# Substitutions in a minibinder against ferrous iron transport protein A

An arginine projects from a loop of bacterial ferrous iron transport protein A, offering a binder both a charged tip and a long stem to pack against. Beside it lie an exposed strand and a proline-bearing loop.

Target sequence: MKLAELQRGDKAVVTSVDSSGETGMRLIDMGLVAGAHLKFLRKAPLGDPIEIQIRGFLLALRKEEAARISVEVTGHMGDGVPMGKRERKGRMKGRRHEGKA

Starting minibinder, 70 residues: PSPKERRIEREFFELYAKRLREQGYRIGLYVDPNIAILATKVESEEDFRRLERDTERIWDEAWAEVLARQ

Here is the predicted structure of the unmutated complex.
């Protein structure tokens, strides 16, 4: 999947980078190489730019530059407290459950 | 993106970097006609947690300010 398709809090590893041209070379210089681990921090409301953490850098990229980077999700760091299973709820039924088993 | 959108993004990156520097972060910013990359070096996990919290607010404020200038 592409870097820009991640969600806030996703952790991922870079699987490939289009390193062509001067833009590609700069991405490599910043450490965006296959095998590098990153965390997706946020995306602007209009989809551009995005911000990630990689190797001790906070890095913000335009969507065009991010499109050069393919990743695989390796985990997620939610910012919320664990729900603790509070599915007790009295109003139980109405909960629509779109999840799959 | 249009030339106008690229100018807005450059203004955003410059303002965002400025605000982060005001919070004490060391910010390197690389911007040219075809590339806009903002990078900061953070030395510890504790500093990254603080940076994540600070950037959540500052990112939104910087966008609001830049768009208001247009």
């Amino acid at each position: 999947m592409k870097l820009a398709e991640l969600q806030r809090g996703d952790k991922a590893v870079v699987t490939s980078v289009d390193s062509s041209g001067e833009t590609g070379m700069r991405l490599i210089d910043m450490g965006l190489v296959a095998g590098a681990h990153l965390k997706f921090l946020r995306k602007a409301p209009l989809g551009d730019p995005i911000e990630i953490q990689i190797r001790g850098f906070l890095l913000a990229l335009r969507k065009e530059e991010a499109a050069r980077i393919s990743v695989e999700v390796t985990g997620h760091m939610g910012d919320g407290v664990p729900m603790g299973k509070r599915e007790r709820k009295g109003r139980m039924k109405g909960r629509r459950h779109e999840g799959k088993a | 993106p249009s030339p106008k959108e690229r100018r807005i993004e450059r203004e955003f990156f410059e303002l965002y970097a400025k605000r982060l520097r005001e919070q004490g972060y060391r910010i390197g910013l690389y911007v040219d006609p075809n590339i806009a990359i903002l990078a900061t070096k953070v030395e510890s996990e504790e500093d990254f947690r603080r940076l994540e919290r600070d950037t959540e607010r500052i990112w939104d404020e910087a966008w609001a300010e830049v768009l208001a200038r247009q």

That arginine is the target's Arg62. The binder lays its second strand along target Leu58 and Ala60, while its helices cover the neighboring surface. Every structure and binding effect here is a computer prediction rather than a measurement. Each mutant is compared with the parent, the best design so far.

## Arginine in place of Thr55

Thr55, in the binder's second helix, hydrogen-bonds to target Arg42. The mutant scores below the parent and is set aside. It has no reliable bound pose, plausibly because a long, positive side chain now faces another arginine.

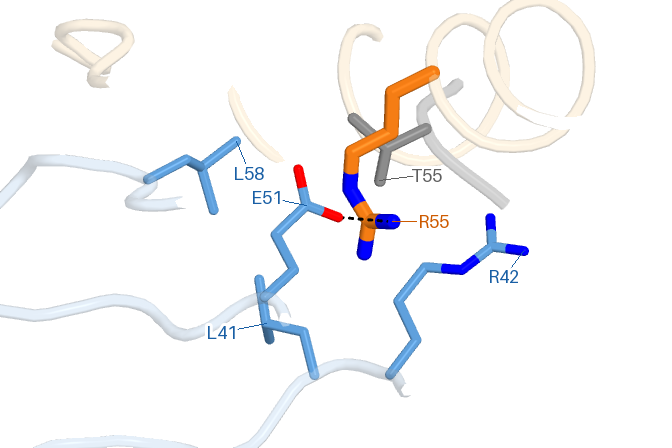
Arginine (orange) in place of Thr55 (gray), with target Leu41, Arg42, Glu51 and Leu58 in blue. The close-ups each come from a single predicted structure, whose polar contacts are dashed; the discussion ignores those that don't recur across predictions.

## Glutamate in place of Pro33

The binder's loop residue Pro33 only grazes target Arg62. Predicted binding is essentially unchanged, and the parent stays. Glu33 and its neighbor Asp32 form backbone hydrogen bonds to Arg62, but the new charge finds no salt bridge, which may explain the lack of benefit.

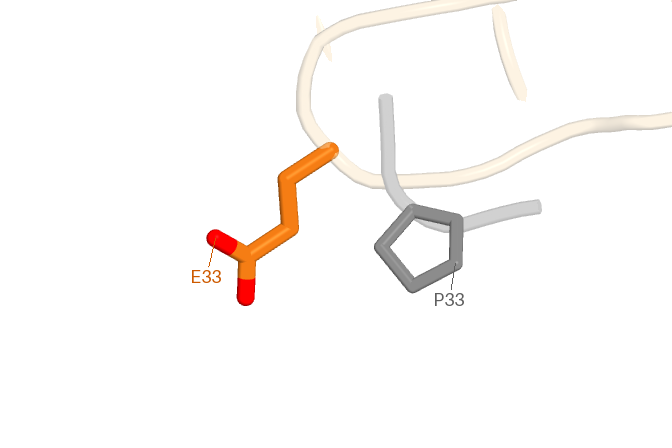
Glutamate in place of Pro33, with no target residue near enough to draw.

## Arginine in place of Glu5, isoleucine in place of Phe12

In the binder's first helix, Glu5 makes no lasting target contact, while Phe12 rests on target Pro49. The pair brings a predicted gain and becomes the parent. Arg5 forms a salt bridge with target Asp48, despite lying near Arg62, and Ile12 loses contact. Binder Ala36 and Leu38 now pair with the backbone of target Ala60 and Leu58. The charge reversal may help, but neither substitution is tested alone.

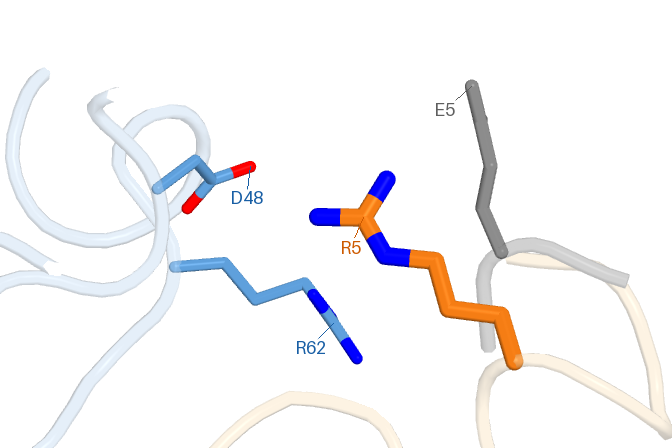
Arginine in place of Glu5, with target Asp48 and Arg62.

## Glutamate in place of Leu38

Binder Leu38 bonds backbone to backbone with target Leu58. A large predicted loss rules the mutant out, and no dependable pose emerges. Glutamate has the same backbone groups, so the likely problem is its charge beside a nonpolar leucine.

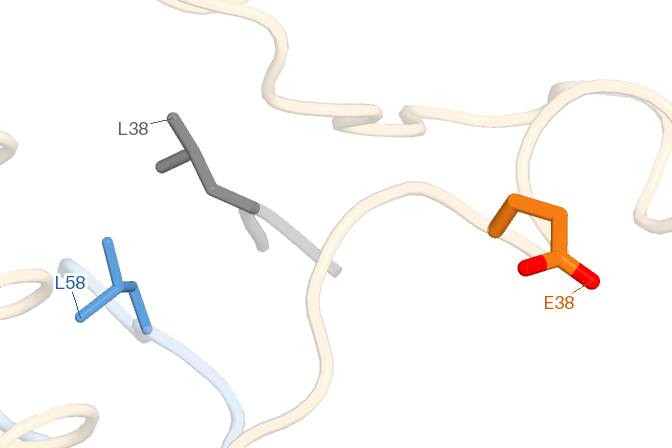
Glutamate in place of Leu38, overlaid on the parent's pose beside target Leu58.

## Serine in place of Asn34, tyrosine in place of Trp63

Binder Asn34 hydrogen-bonds to target Thr23 and the Arg62 backbone, and touches Glu65. Binder Trp63 covers target Ala44, Pro45 and Pro49. This mutant scores far below the parent and is discarded. Its placement is uncertain; either substitution, or both, could be responsible.

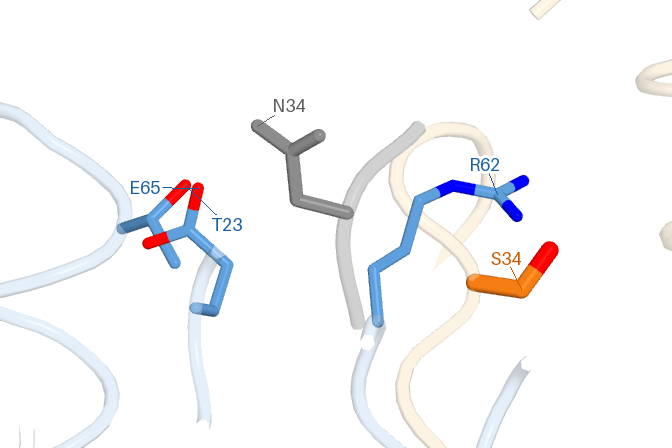
Serine in place of Asn34, overlaid on the parent's pose with target Thr23, Arg62 and Glu65.

## Valine in place of Lys41

Lys41, in a binder loop, brushes target Gly56. The mutant scores level with the parent, which is retained. Val41 has no stable contact, suggesting that this side chain contributes little. Elsewhere, binder Thr40 gains a backbone bond to Gly56, and binder Phe13 leaves target Pro49.

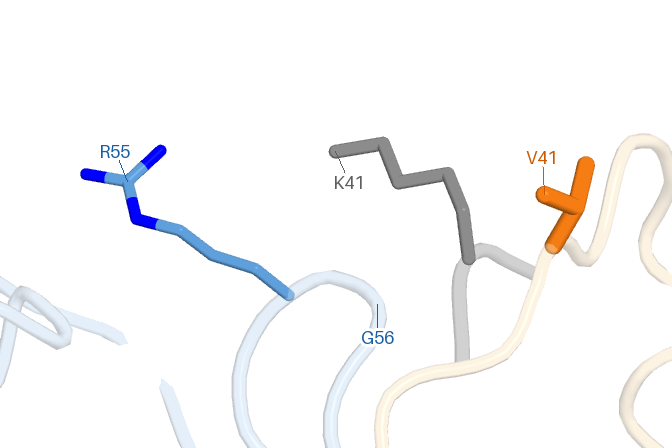
Valine in place of Lys41, with target Arg55 and Gly56.

## Alanine in place of Pro1

The binder's first residue lies against target Arg62. Alanine is predicted to weaken binding greatly, so proline stays. Ala1 hardly reaches Arg62, and binder Trp59 loses its packing against target Ala60. The rigid proline ring may hold the chain end against the arginine.

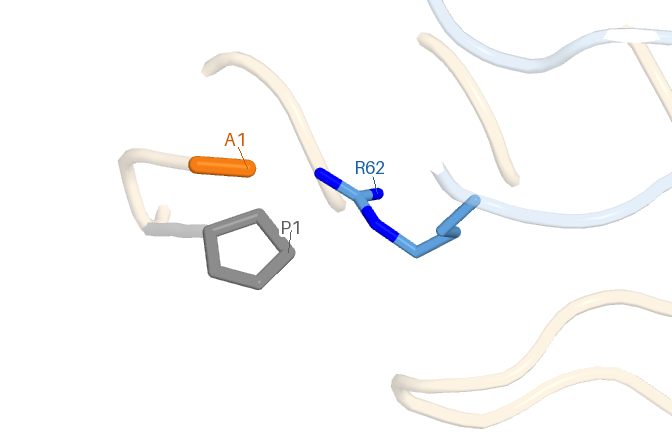
Alanine in place of Pro1, with target Arg62.

## Phenylalanine in place of Trp63

Trp63, in the binder's second helix, spans target Ala44, Pro45 and Pro49. The predicted loss is large, and the parent stands. No convincing pose is found, as with the earlier mutant containing Tyr63. A single ring is probably too small to cover this loop as tryptophan does.

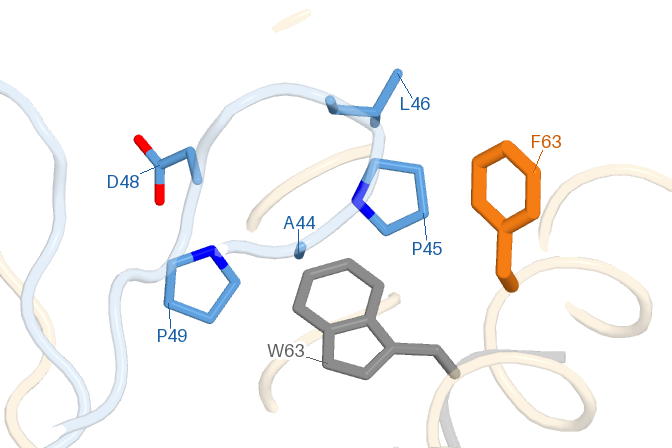
Phenylalanine in place of Trp63, with target Ala44, Pro45, Leu46, Asp48 and Pro49.

## Tyrosine in place of Thr40

At the end of the binder's second strand, Thr40 skims target Gly56 and Phe57. The mutant scores above the parent and replaces it. Tyr40 hydrogen-bonds to target Gln53, pairs with the Gly56 backbone and packs against Gly56, Phe57 and Leu58. Its ring appears to fill space beyond threonine's reach while still supplying a hydroxyl. Binder Ile37 also moves from target Leu59 to Arg26.

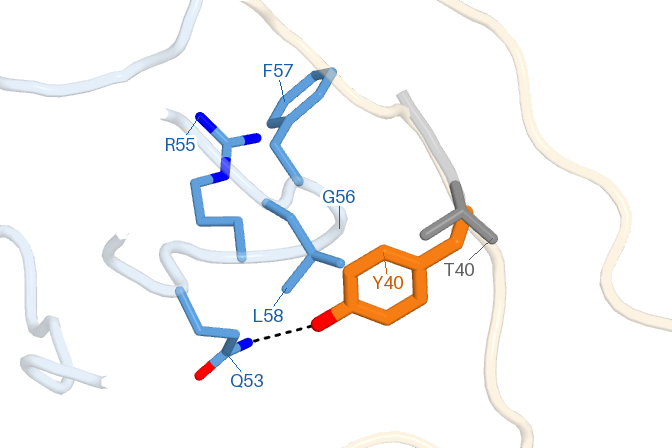
Tyrosine in place of Thr40, with target Gln53, Arg55, Gly56, Phe57 and Leu58.

## Arginine in place of Asn34

In this parent, binder Asn34 hydrogen-bonds to target Thr23. Arginine causes a large predicted loss and is dropped. The binder cannot be placed reliably, as when it carried Ser34. Asparagine's particular length and bonding geometry may suit this loop.

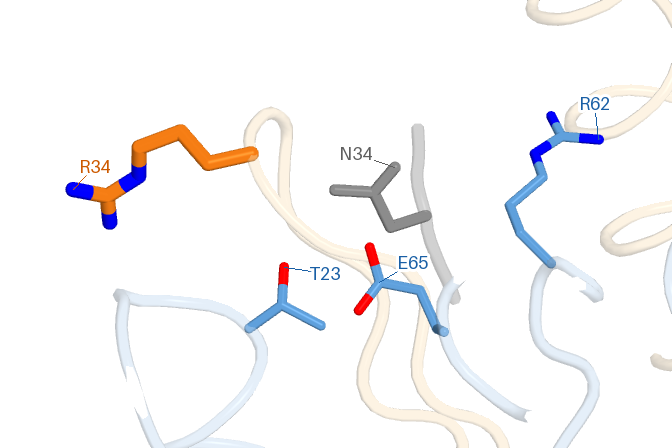
Arginine in place of Asn34, overlaid on the parent's pose with target Thr23, Arg62 and Glu65.

## Leucine in place of Phe13

Phe13, in the binder's first helix, presses against target Ala60. Scoring far below the parent, the mutant goes no further. Leu13 scarcely meets Ala60, and binder Arg5 loses a hydrogen bond to the target's Asp48 backbone. Reaching a residue as small as alanine seems to require the larger ring.

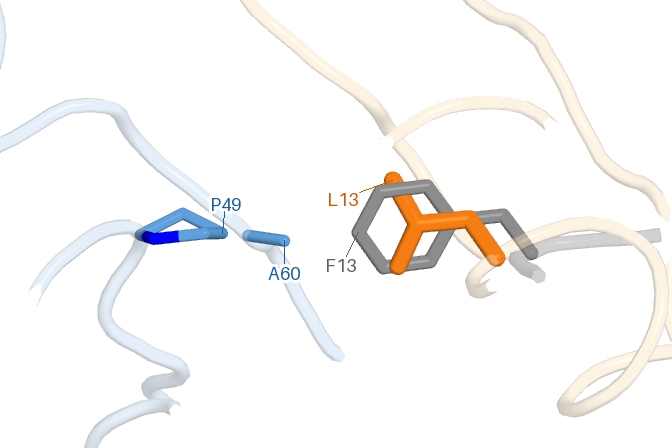
Leucine in place of Phe13, with target Pro49 and Ala60.

## Glutamate in place of Thr55

Binder Thr55 still hydrogen-bonds to target Arg42. The substitution is predicted to weaken binding sharply and is not kept. Glu55 forms a salt bridge with Arg42 but also approaches target Glu51, while binder Tyr30 and Ile37 lose target Arg26. With opposite charges so close together, either charge at position 55 probably meets repulsion that threonine avoids.

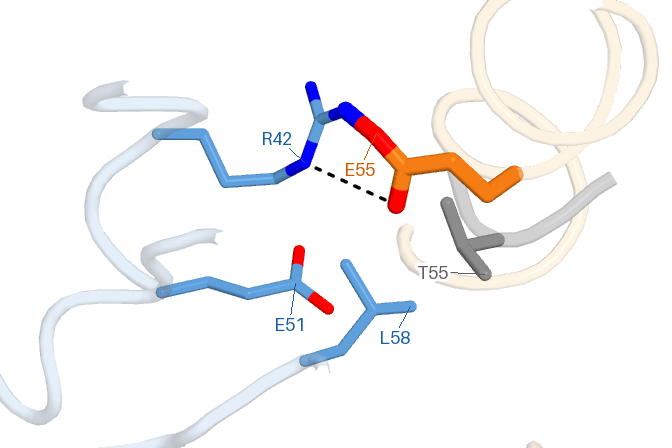
Glutamate in place of Thr55, with target Arg42, Glu51 and Leu58.

## Tyrosine in place of Pro1

Binder Pro1 rests on target Arg62. The mutant scores far below the parent, which remains. Despite its size, Tyr1 makes only glancing contact, and binder Tyr30 and Ile37 stop packing against target Arg26. Taken with alanine, this suggests that proline's shape matters more than bulk.

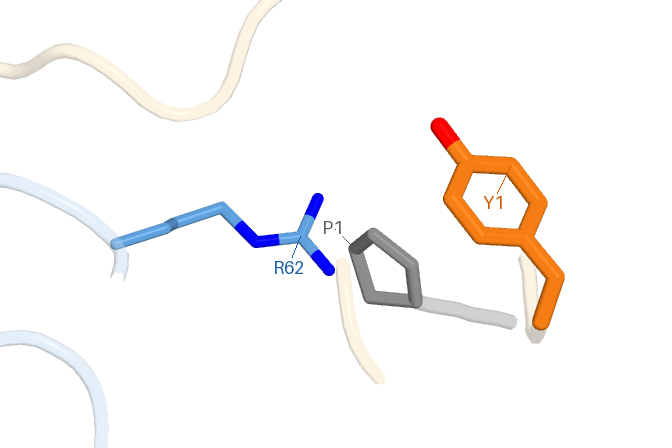
Tyrosine in place of Pro1, with target Arg62.

## Lysine in place of Arg5

Binder Arg5 hydrogen-bonds to the backbone of target Asp48 and lies near Arg62. The result is a predicted loss, so arginine is kept. Lys5 loses the bond yet remains near the like charge. Arginine's broad, hydrogen-bonding tip apparently offers something that positive charge alone does not.

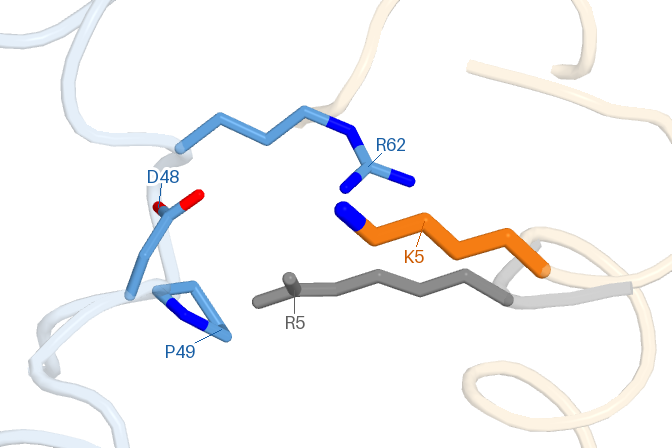
Lysine in place of Arg5, with target Asp48, Pro49 and Arg62.

## Phenylalanine in place of Glu9

Glu9, in the binder's first helix, forms a salt bridge with target Arg62. Phenylalanine is predicted to strengthen binding and is carried forward. It packs against target Pro49 and Arg62, while binder Arg5 loses both its Asp48 bond and its closeness to Arg62's charge. An exposed salt bridge competes with water, so a ring covering proline and arginine may be worth more.

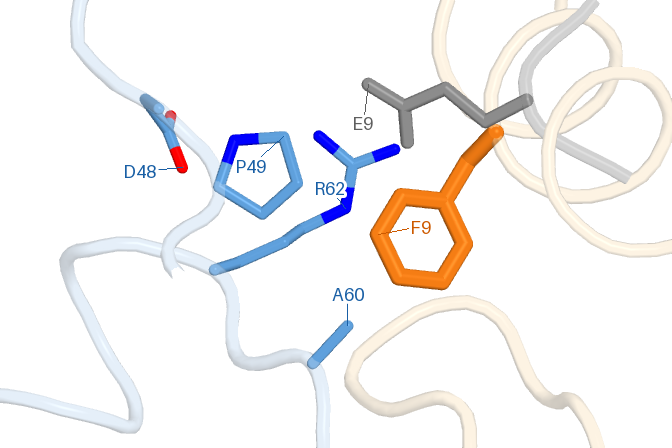
Phenylalanine in place of Glu9, with target Asp48, Pro49, Ala60 and Arg62.

## Leucine in place of Glu56

Glu56, in the binder's second helix, forms a salt bridge with target Arg8. A large predicted loss leaves the parent in place. Leu56 settles against target Arg42 and the pose shifts, separating binder Glu52 from target Lys39 and binder Trp59 from target Lys43. The original salt bridge probably helps position the whole helix.

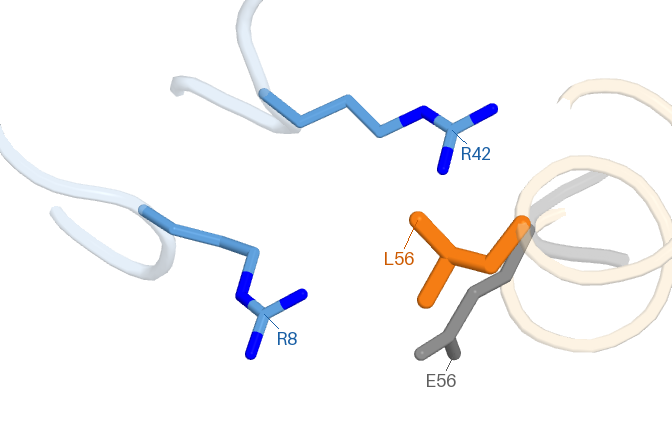
Leucine in place of Glu56, with target Arg8 and Arg42.

## Leucine in place of Ile35, glutamate in place of Ala36

Binder Ile35 nestles among target Arg26, Leu61 and Glu65, while binder Ala36 pairs with the backbone of target Ala60. The mutant scores far below the parent and is rejected. Leu35 merely brushes target Arg62; Glu36 bonds to target Thr23 but lies against the like-charged Glu65. The strand slips, pairing binder Leu38 and Tyr40 with target Ala60 and Leu58. Lost packing, added charge or both could drive the slip.

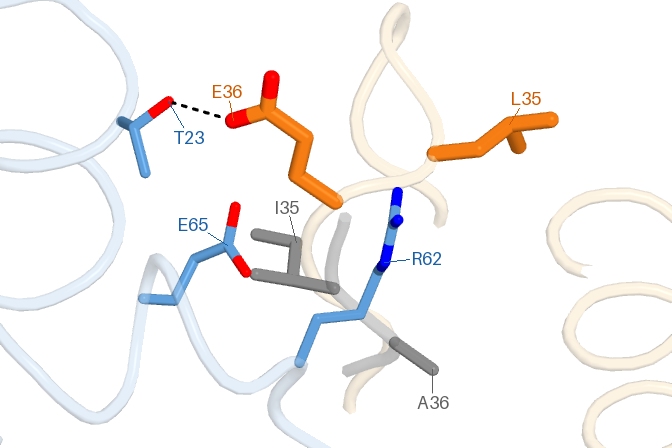
Leucine and glutamate in place of Ile35 and Ala36, with the parent overlaid on the new pose near target Thr23, Arg62 and Glu65.

## Isoleucine in place of Tyr40

Binder Tyr40 hydrogen-bonds to target Gln53 and the backbones of Arg55 and Gly56, and lies across Gly56, Phe57 and Leu58. Predicted binding weakens greatly, so tyrosine stays. Ile40 keeps only the Gly56 backbone bond and Leu58 packing, suggesting that nonpolar bulk cannot replace the ring and hydroxyl.

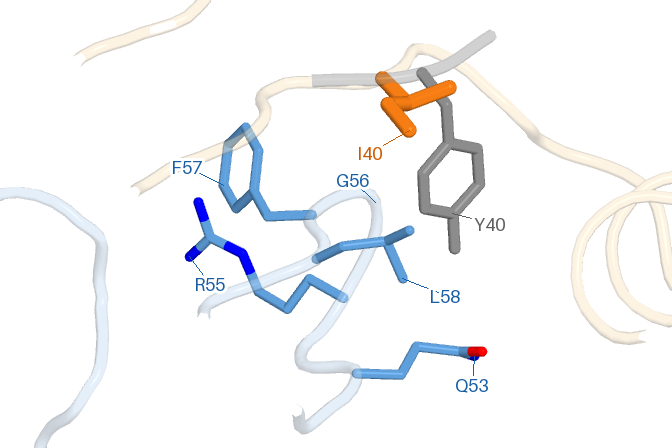
Isoleucine in place of Tyr40, with target Gln53, Arg55, Gly56, Phe57 and Leu58.

## Asparagine in place of Tyr40

The parent's Tyr40 engages target Gln53 and the stretch from Arg55 to Leu58. Asparagine gives a large predicted loss and is not adopted. No trustworthy pose results. Like threonine, it is polar but probably too short to span this patch.

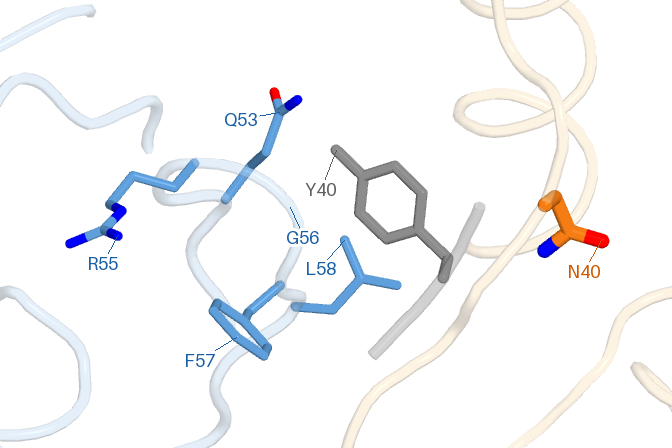
Asparagine in place of Tyr40, overlaid on the parent's pose with target Gln53, Arg55, Gly56, Phe57 and Leu58.

## The resulting design

The best design carries arginine in place of Glu5, phenylalanine in place of Glu9, isoleucine in place of Phe12 and tyrosine in place of Thr40. It scores far above the starting design, and its interface is predicted with confidence.

Final sequence: PSPKRRRIFREIFELYAKRLREQGYRIGLYVDPNIAILAYKVESEEDFRRLERDTERIWDEAWAEVLARQ

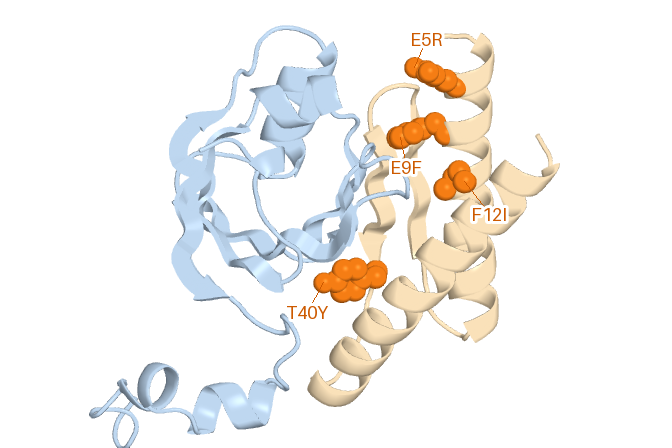
The final complex, with the target pale blue, the binder pale orange and side chains that differ from the start as orange spheres.

## What this target wants from a binder

The predictions favor a binder strand paired with the target backbone at Gly56, Leu58, Ala60 and Arg62. On the binder, this stretch begins with Asn34 bonding to target Thr23, continues through nonpolar residues at positions 35 to 39, and ends with Tyr40, which combines packing with hydrogen bonds.

From the helices, they favor large aromatic side chains: binder Phe9 and Phe13 over target Pro49, Ala60 and Arg62, and binder Trp59 and Trp63 around target Ala44. Polar contacts complete the fit, with binder Glu52 and Glu56 facing target Lys39 and Arg8, and the small, neutral Thr55 meeting target Arg42. Proline is preferred at binder position 1, and arginine over lysine at 5.

The predictions argue against charge at binder positions 38 and 55, smaller side chains at 13, 40 and 63, arginine at 34, and loss of the acid at 56.